Shaping a helical minibinder against a MerR-type domain

The chemical problem at this site is to cover hydrophobic side chains that lie among charged ones. The target is a bacterial HTH MerR-type domain-containing protein, whose helices present methionines, leucines and isoleucines interspersed with arginines and lysines. The binder is an 81-residue minibinder with two helices. Structures and outcomes alike are computed predictions, with no assay behind them.

Target: MANSKTIIHHSLFAEKEVEMDKKERQRRGLLKIGEVAKLCGVPKSTIRYYTDMGILKYVARTPGGVRLYPARETLMKMEMIKSLNKRRFTLKEIIEKLKK

Starting binder: QEEEEEEEEEEEKERKRQKMIAEIEEIMDELMEMLEELEELIKEAKKKGDKEKREEAEEVAEEVKEMQKMAPKMLDILRSQ

Structure prediction before any mutation:
């Protein structure tokens, strides 16, 4: 019964889980989900949210199951999201003040 | 039952994706409206000789134009899923 959930994908060796030491991770430019969150100034849950939508993609996991993201691509996408989601409202406020 | 839960999870992810696409499309419309308003403010500031307001509006307009470049890139990513 417990094993039925382990076989949900019918694949016990999903390619998404790759054991990788710290030196290999750094050499490939990979960040843990917590490192992404810290660099972007957002909670991990926000990084998970954008992953679920397909905007961000992780390419591997640590042995402990922690998602690994390609640093450059991930940070670039987060900068675009931040600009559209936060800066836009500030600019709208500035425009309204200029109308006065 | 496990297949139903996975199906529901995928449907929820698709709904979130489509919602974000729609939000970005609305953002693109808003950016166009913001730029139109800024162009009018710049025109009025030039007419009145209000250099400070003109420069401030021009600065904001440049930021709006940069966002107009970002939004289609995000749509391309979301639509390519």
């Amino acid at each position: 019964m417990a094993n039925s959930k382990t076989i949900i994908h019918h694949s016990l060796f999903a390619e998404k889980e790759v054991e990788m030491d710290k030196k290999e991770r750094q050499r490939r430019g990979l960040l843990k989900i917590g490192e992404v969150a810290k660099l972007c100034g957002v909670p991990k849950s926000t990084i998970r949210y954008y992953t679920d939508m397909g905007i961000l993609k992780y390419v591997a996991r640590t042995p402990g199951g922690v998602r690994l993201y390609p640093a450059r691509e991930t940070l670039m996408k987060m900068e675009m999201i931040k600009s559209l989601n936060k800066r836009r409202f500030t600019l709208k406020e500035i425009i309204e003040k200029l109308k006065k | 039952q496990e297949e139903e839960e996975e199906e529901e999870e995928e449907e929820e992810k698709e709904r979130k994706r489509q919602k974000m696409i729609a939000e970005i499309e609305e953002i693109m419309d808003e950016l166009m409206e913001m730029l139109e308003e800024l162009e009018e403010l710049i025109k009025e500031a030039k007419k009145k000789g209000d250099k400070e307001k003109r420069e401030e509006a021009e600065e904001v307009a440049e930021e709006v134009k940069e966002m107009q470049k970002m939004a289609p890139k995000m749509l391309d990513i979301l639509r390519s899923q």

Each mutant is made from the best design so far and compared with it, and every mutation is in the binder.

The first mutant is L31P, at a first-helix leucine that rests against the target's R88. Predicted affinity is much lower, and no reliable complex emerges. Proline lacks the amide hydrogen a helix needs, so it probably distorts the helix as well as removing the leucine contact.

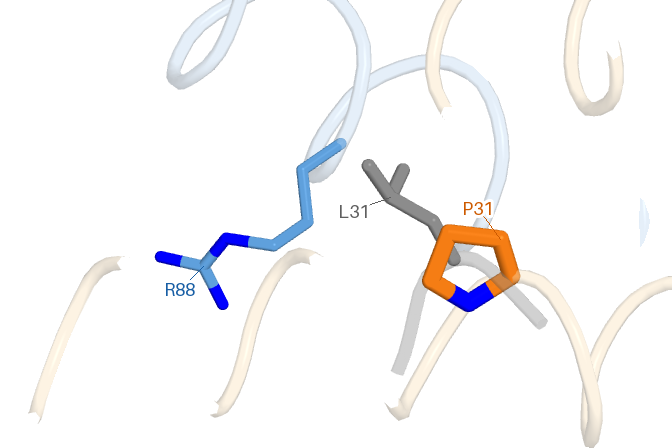
L31P near the target's R88, with the old side chain in gray, the new one in orange and target residues in blue. In every panel, a dashed line is a polar contact in that particular model; the text counts only contacts that most of the models share.

Q81H changes the C-terminal glutamine, which touches the target's G54 and hydrogen bonds to its backbone. Predicted affinity is about the same. Histidine keeps the contact without the hydrogen bond, suggesting that this bond contributes little.

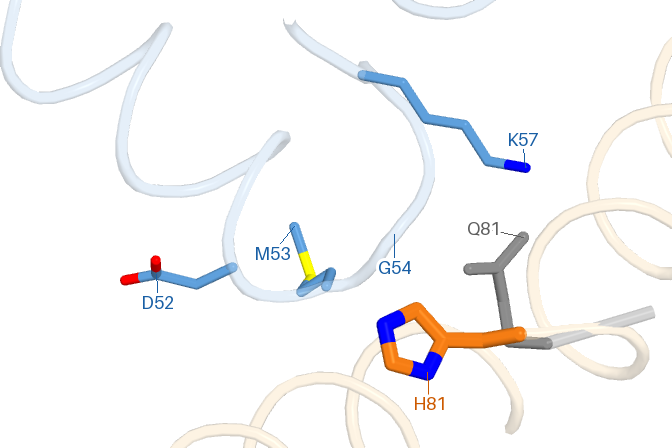
Q81H with target residues D52, M53, G54 and K57.

K16M replaces a first-helix lysine lying against the target's Y49 and M53. The result is a far lower predicted affinity. Methionine retains only Y49, and although binder M67 gains the target's L84, both it and binder V60 lose the target's L91. The damage may come from a shift across the interface more than from the missing charge.

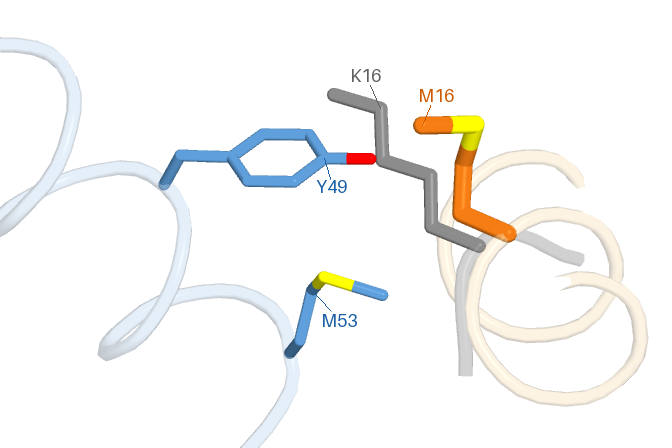
K16M beside the target's Y49 and M53.

In I42A/M67L, the isoleucine has no steady target contact, while the second-helix methionine lies across the target's R87, R88 and L91. Predicted affinity hardly moves. A42 stays out of contact, and L67 keeps both arginines while trading the target's L91 for S83. Leucine can plausibly cover the aliphatic stems of the arginines much as methionine does.

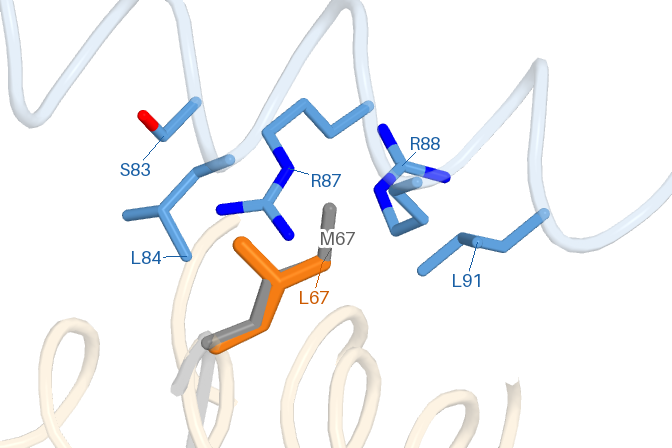
M67L among target residues S83, L84, R87, R88 and L91.

K16M/M67L combines changes to the lysine on the target's Y49 and M53 and the methionine on its R87, R88 and L91. This mutant matches the starting design in predicted affinity. M16 now touches the target's Y49, D52 and M53, and L67 its S83, R87 and R88. Adding M67L thus offsets the penalty of K16M, perhaps by letting the binder seat differently, so a charge at 16 is not indispensable.

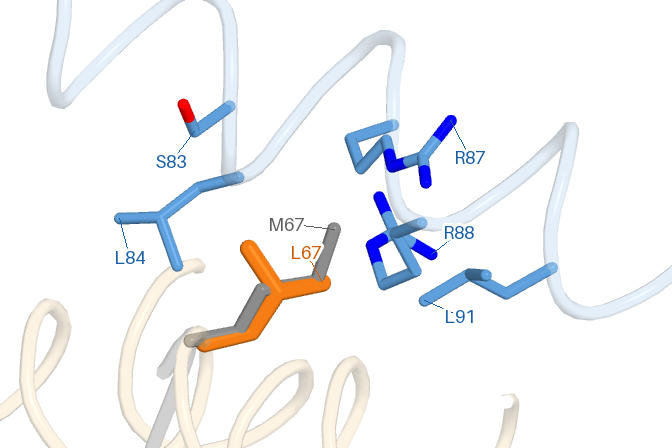
M67L from K16M/M67L, with the target's S83, L84, R87, R88 and L91.

M34S/V60A/M67L alters three residues that all touch the target's L91. M34 also meets the target's K92 and I95, V60 its I95, and M67 its R87 and R88. Predicted affinity is essentially unchanged. S34 and A60 only graze the target, and L67 lies on its L84 and both arginines. Binder V64 now settles on the target's L91 and binder M70 on its L84, which may compensate for the smaller side chains.

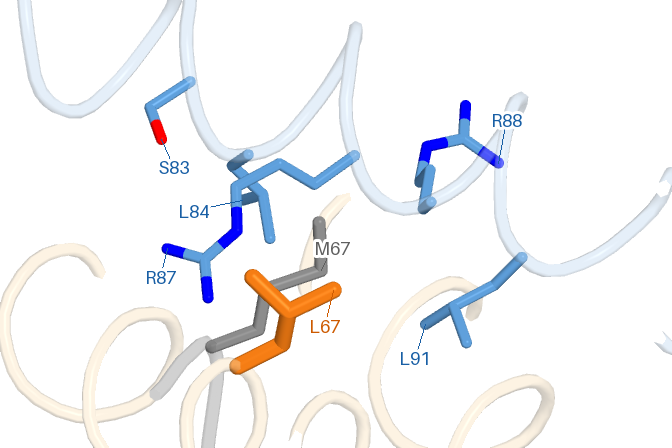
M67L from M34S/V60A/M67L, surrounded by the target's S83, L84, R87, R88 and L91.

L38I/A71S changes a first-helix leucine on the target's I95 and a second-helix alanine on its L84. Predicted affinity is much lower, with no dependable binding arrangement. Isoleucine branches close to the backbone and serine puts a hydroxyl beside a hydrophobic residue. Either could disturb the fit, and their effects cannot be separated.

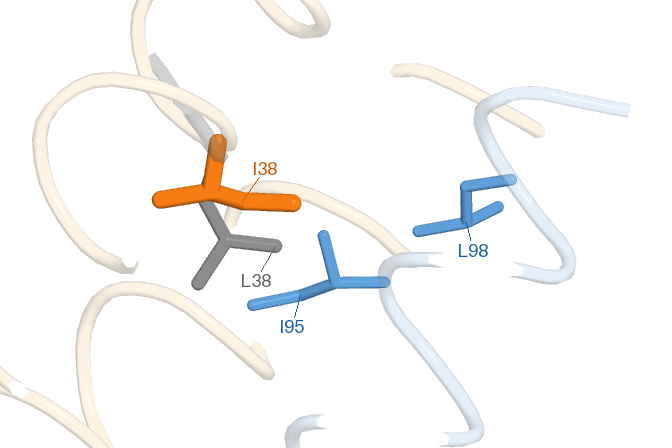
L38I next to the target's I95 and L98.

M67S/M74W replaces two second-helix methionines, the first on the target's R87, R88 and L91 and the second on its I55, M80 and I81. Here predicted affinity is far lower, and the binder cannot be placed with confidence. Serine may leave too much surface uncovered, tryptophan may be too bulky, or both.

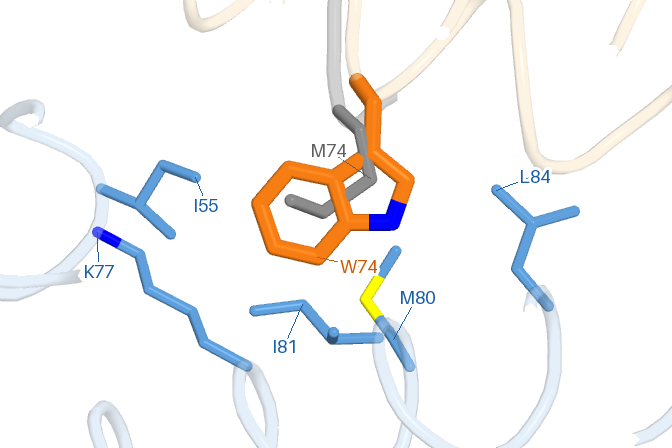
M74W with target residues I55, K77, M80, I81 and L84.

V64A trims a second-helix valine that only brushes the target's L91. Predicted affinity is nonetheless much lower, and no convincing complex forms. So light a contact does not explain this, though the valine may help hold the binder's helices together.

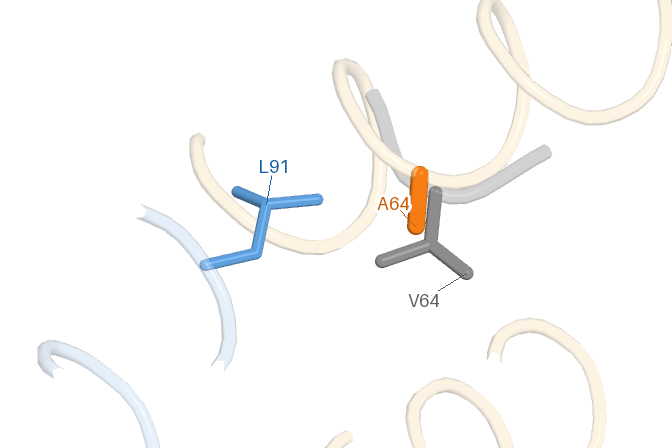
V64A near the target's L91.

In E8P/E59D/K73F, neither glutamate has a steady target contact, and the second-helix lysine lies on the target's M80. Predicted affinity is higher, and all three mutations are carried forward. P8, in the N-terminal loop, meets the target's D52, D59 makes no steady contact, and F73 stays on the target's M80. Binder M70 and L78 gain the target's L84 and M53, respectively. An aromatic ring is a good partner for methionine, and proline may steady the loop, but neither effect is isolated.

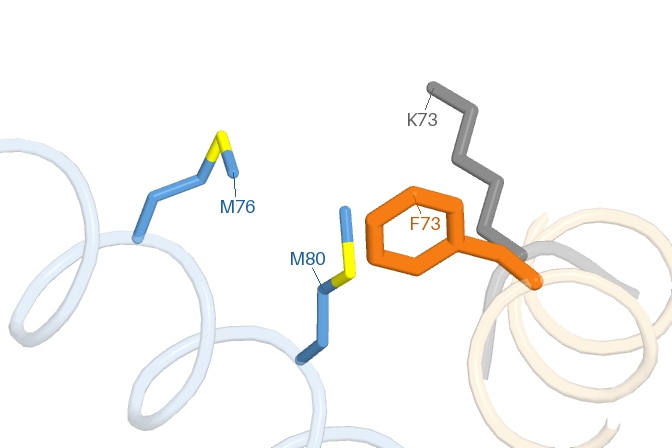
K73F beside the target's M76 and M80.

M67Q puts an amide in place of the methionine spanning the target's R87, R88 and L91. This gives a lower predicted affinity. Glutamine hydrogen bonds to the backbone of the target's S83 but gives up that packing. Given the tolerance of leucine in earlier mutants, the position seems to prefer nonpolar bulk to a hydrogen bond.

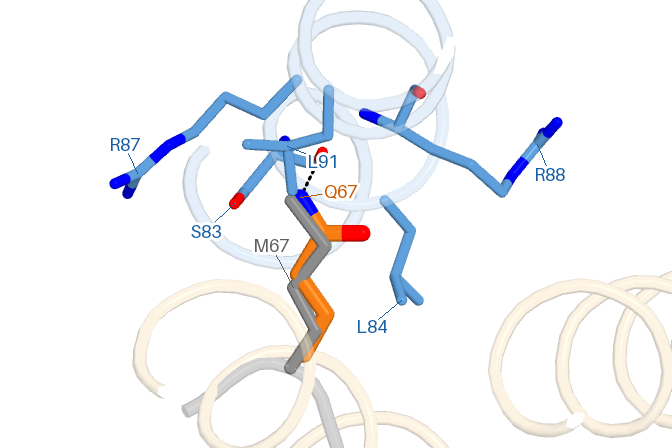
M67Q among the target's S83, L84, R87, R88 and L91.

K13A shortens a first-helix lysine that lies against the target's D52. Predicted affinity is far lower, leaving no trustworthy complex to inspect. Alanine probably cannot reach the aspartate, and it removes a complementary charge from an already acidic stretch of the binder.

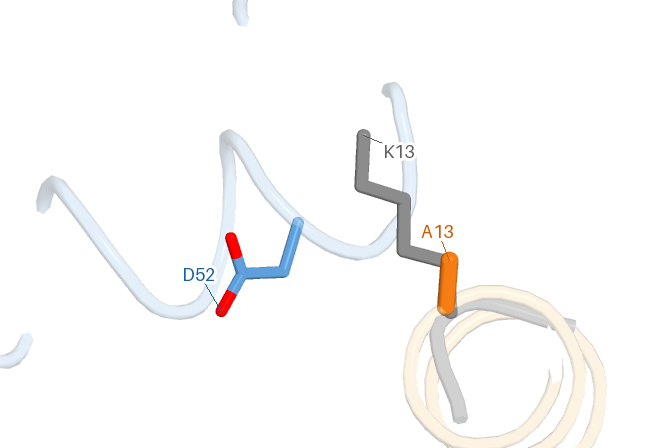
K13A laid onto the earlier design's pose, near the target's D52.

L38F/L41N/A71W changes the leucine on the target's I95, the leucine on its L98 and K99, and the alanine now just grazing its L84. The mutant has a much lower predicted affinity and no well-defined placement. Large rings could crowd the interface, and asparagine is a poor substitute for leucine against a nonpolar surface, but no single mutation can be blamed.

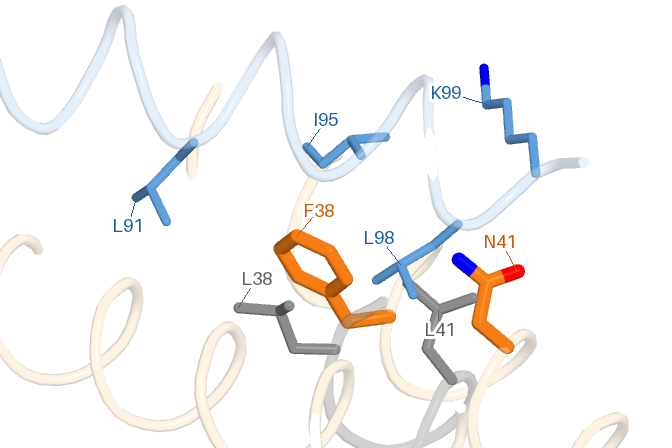
L38F and L41N with target residues L91, I95, L98 and K99.

Q1H/I24L changes the N-terminal glutamine, which skims the target's K44, and a first-helix isoleucine with no steady target contact. Predicted affinity is higher, so both mutations are kept. H1 has no steady partner and L24 only brushes the target's L84. These contacts explain little, although leucine's greater preference for helices could help.

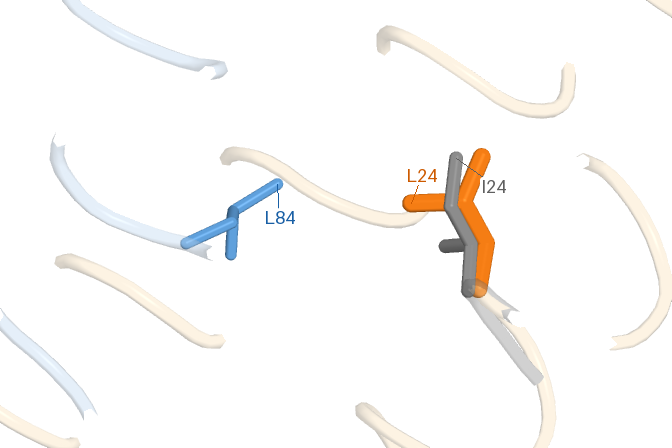
I24L near the target's L84.

P8E/V60A/M67L restores glutamate in place of the proline on the target's D52, shortens the valine on its L91 and I95, and replaces the methionine on its S83, R87, R88 and L91. Predicted affinity comes out lower. A60 barely reaches the target, and L67 lies on its L84, R87 and R88. E8 loses contact, while binder E5 and E7 lose polar links to the target's R48, R61 and Y58. Since V60A and M67L were tolerated together with M34S, suspicion falls on P8E loosening the loop, though the backgrounds differ.

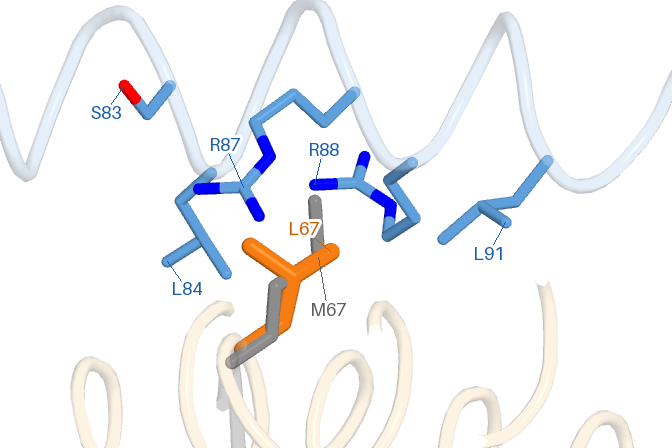
M67L from P8E/V60A/M67L, with the target's S83, L84, R87, R88 and L91.

M74L replaces the methionine that now touches the target's I55, K77, M80 and I81. Predicted affinity is higher, and the mutation is retained. Leucine touches only the target's M80, while binder M67 gains its L84. The shorter, less flexible side chain may let the second helix seat better, even though it reaches less of the target itself.

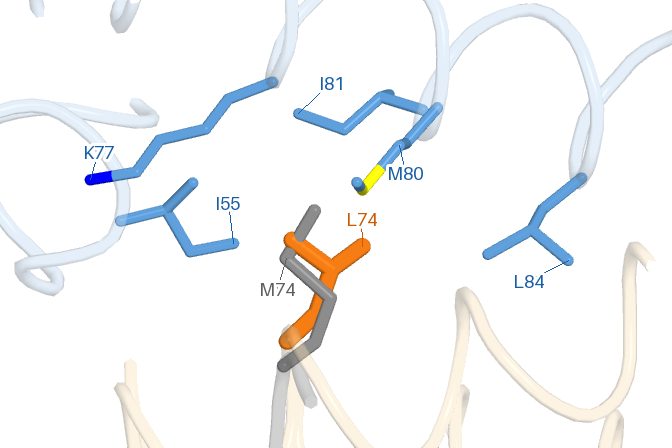
M74L among target residues I55, K77, M80, I81 and L84.

The best design overall carries Q1H/E8P/I24L/E59D/K73F/M74L. Its modelled interface is confident, and its predicted affinity is much higher than that of the starting binder.

Final binder: HEEEEEEPEEEEKERKRQKMIAELEEIMDELMEMLEELEELIKEAKKKGDKEKREEAEDVAEEVKEMQKMAPFLLDILRSQ

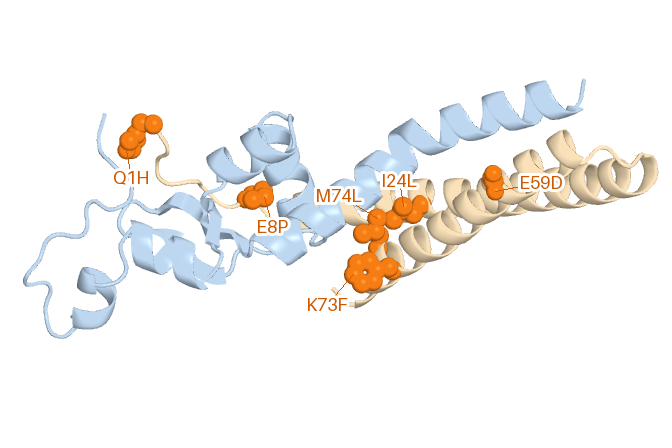
The final complex, with the target in pale blue, the binder in pale orange and side chains that differ from the start as orange spheres.

For this target, the predictions favor medium-sized nonpolar side chains along the surface running from its M80 to L98. Binder L31 and M67 cover the stem of the target's R88, L38 and L41 meet its I95 and L98, and V64 is worth keeping despite its light contact. Binder positions 34 and 60 accepted smaller residues in one combination. Over the target's M80, leucine is preferred at binder position 74, and phenylalanine at 73 belongs to a favorable set of mutations.

Around the target's D52 and M53, the predictions favor binder K13 and probably P8, with lysine the safer choice at 16. In the final model, binder E5 and E7 pair with the target's R48, R61 and R67, and binder E30 and E63 with its R88 and R87, although these salt bridges were not tested individually. The changes to avoid are proline at binder position 31, alanine at 13 or 64, K16M alone and a polar residue at 67. Large aromatics at 38, 71 or 74 also look risky, though they appeared only alongside other mutations.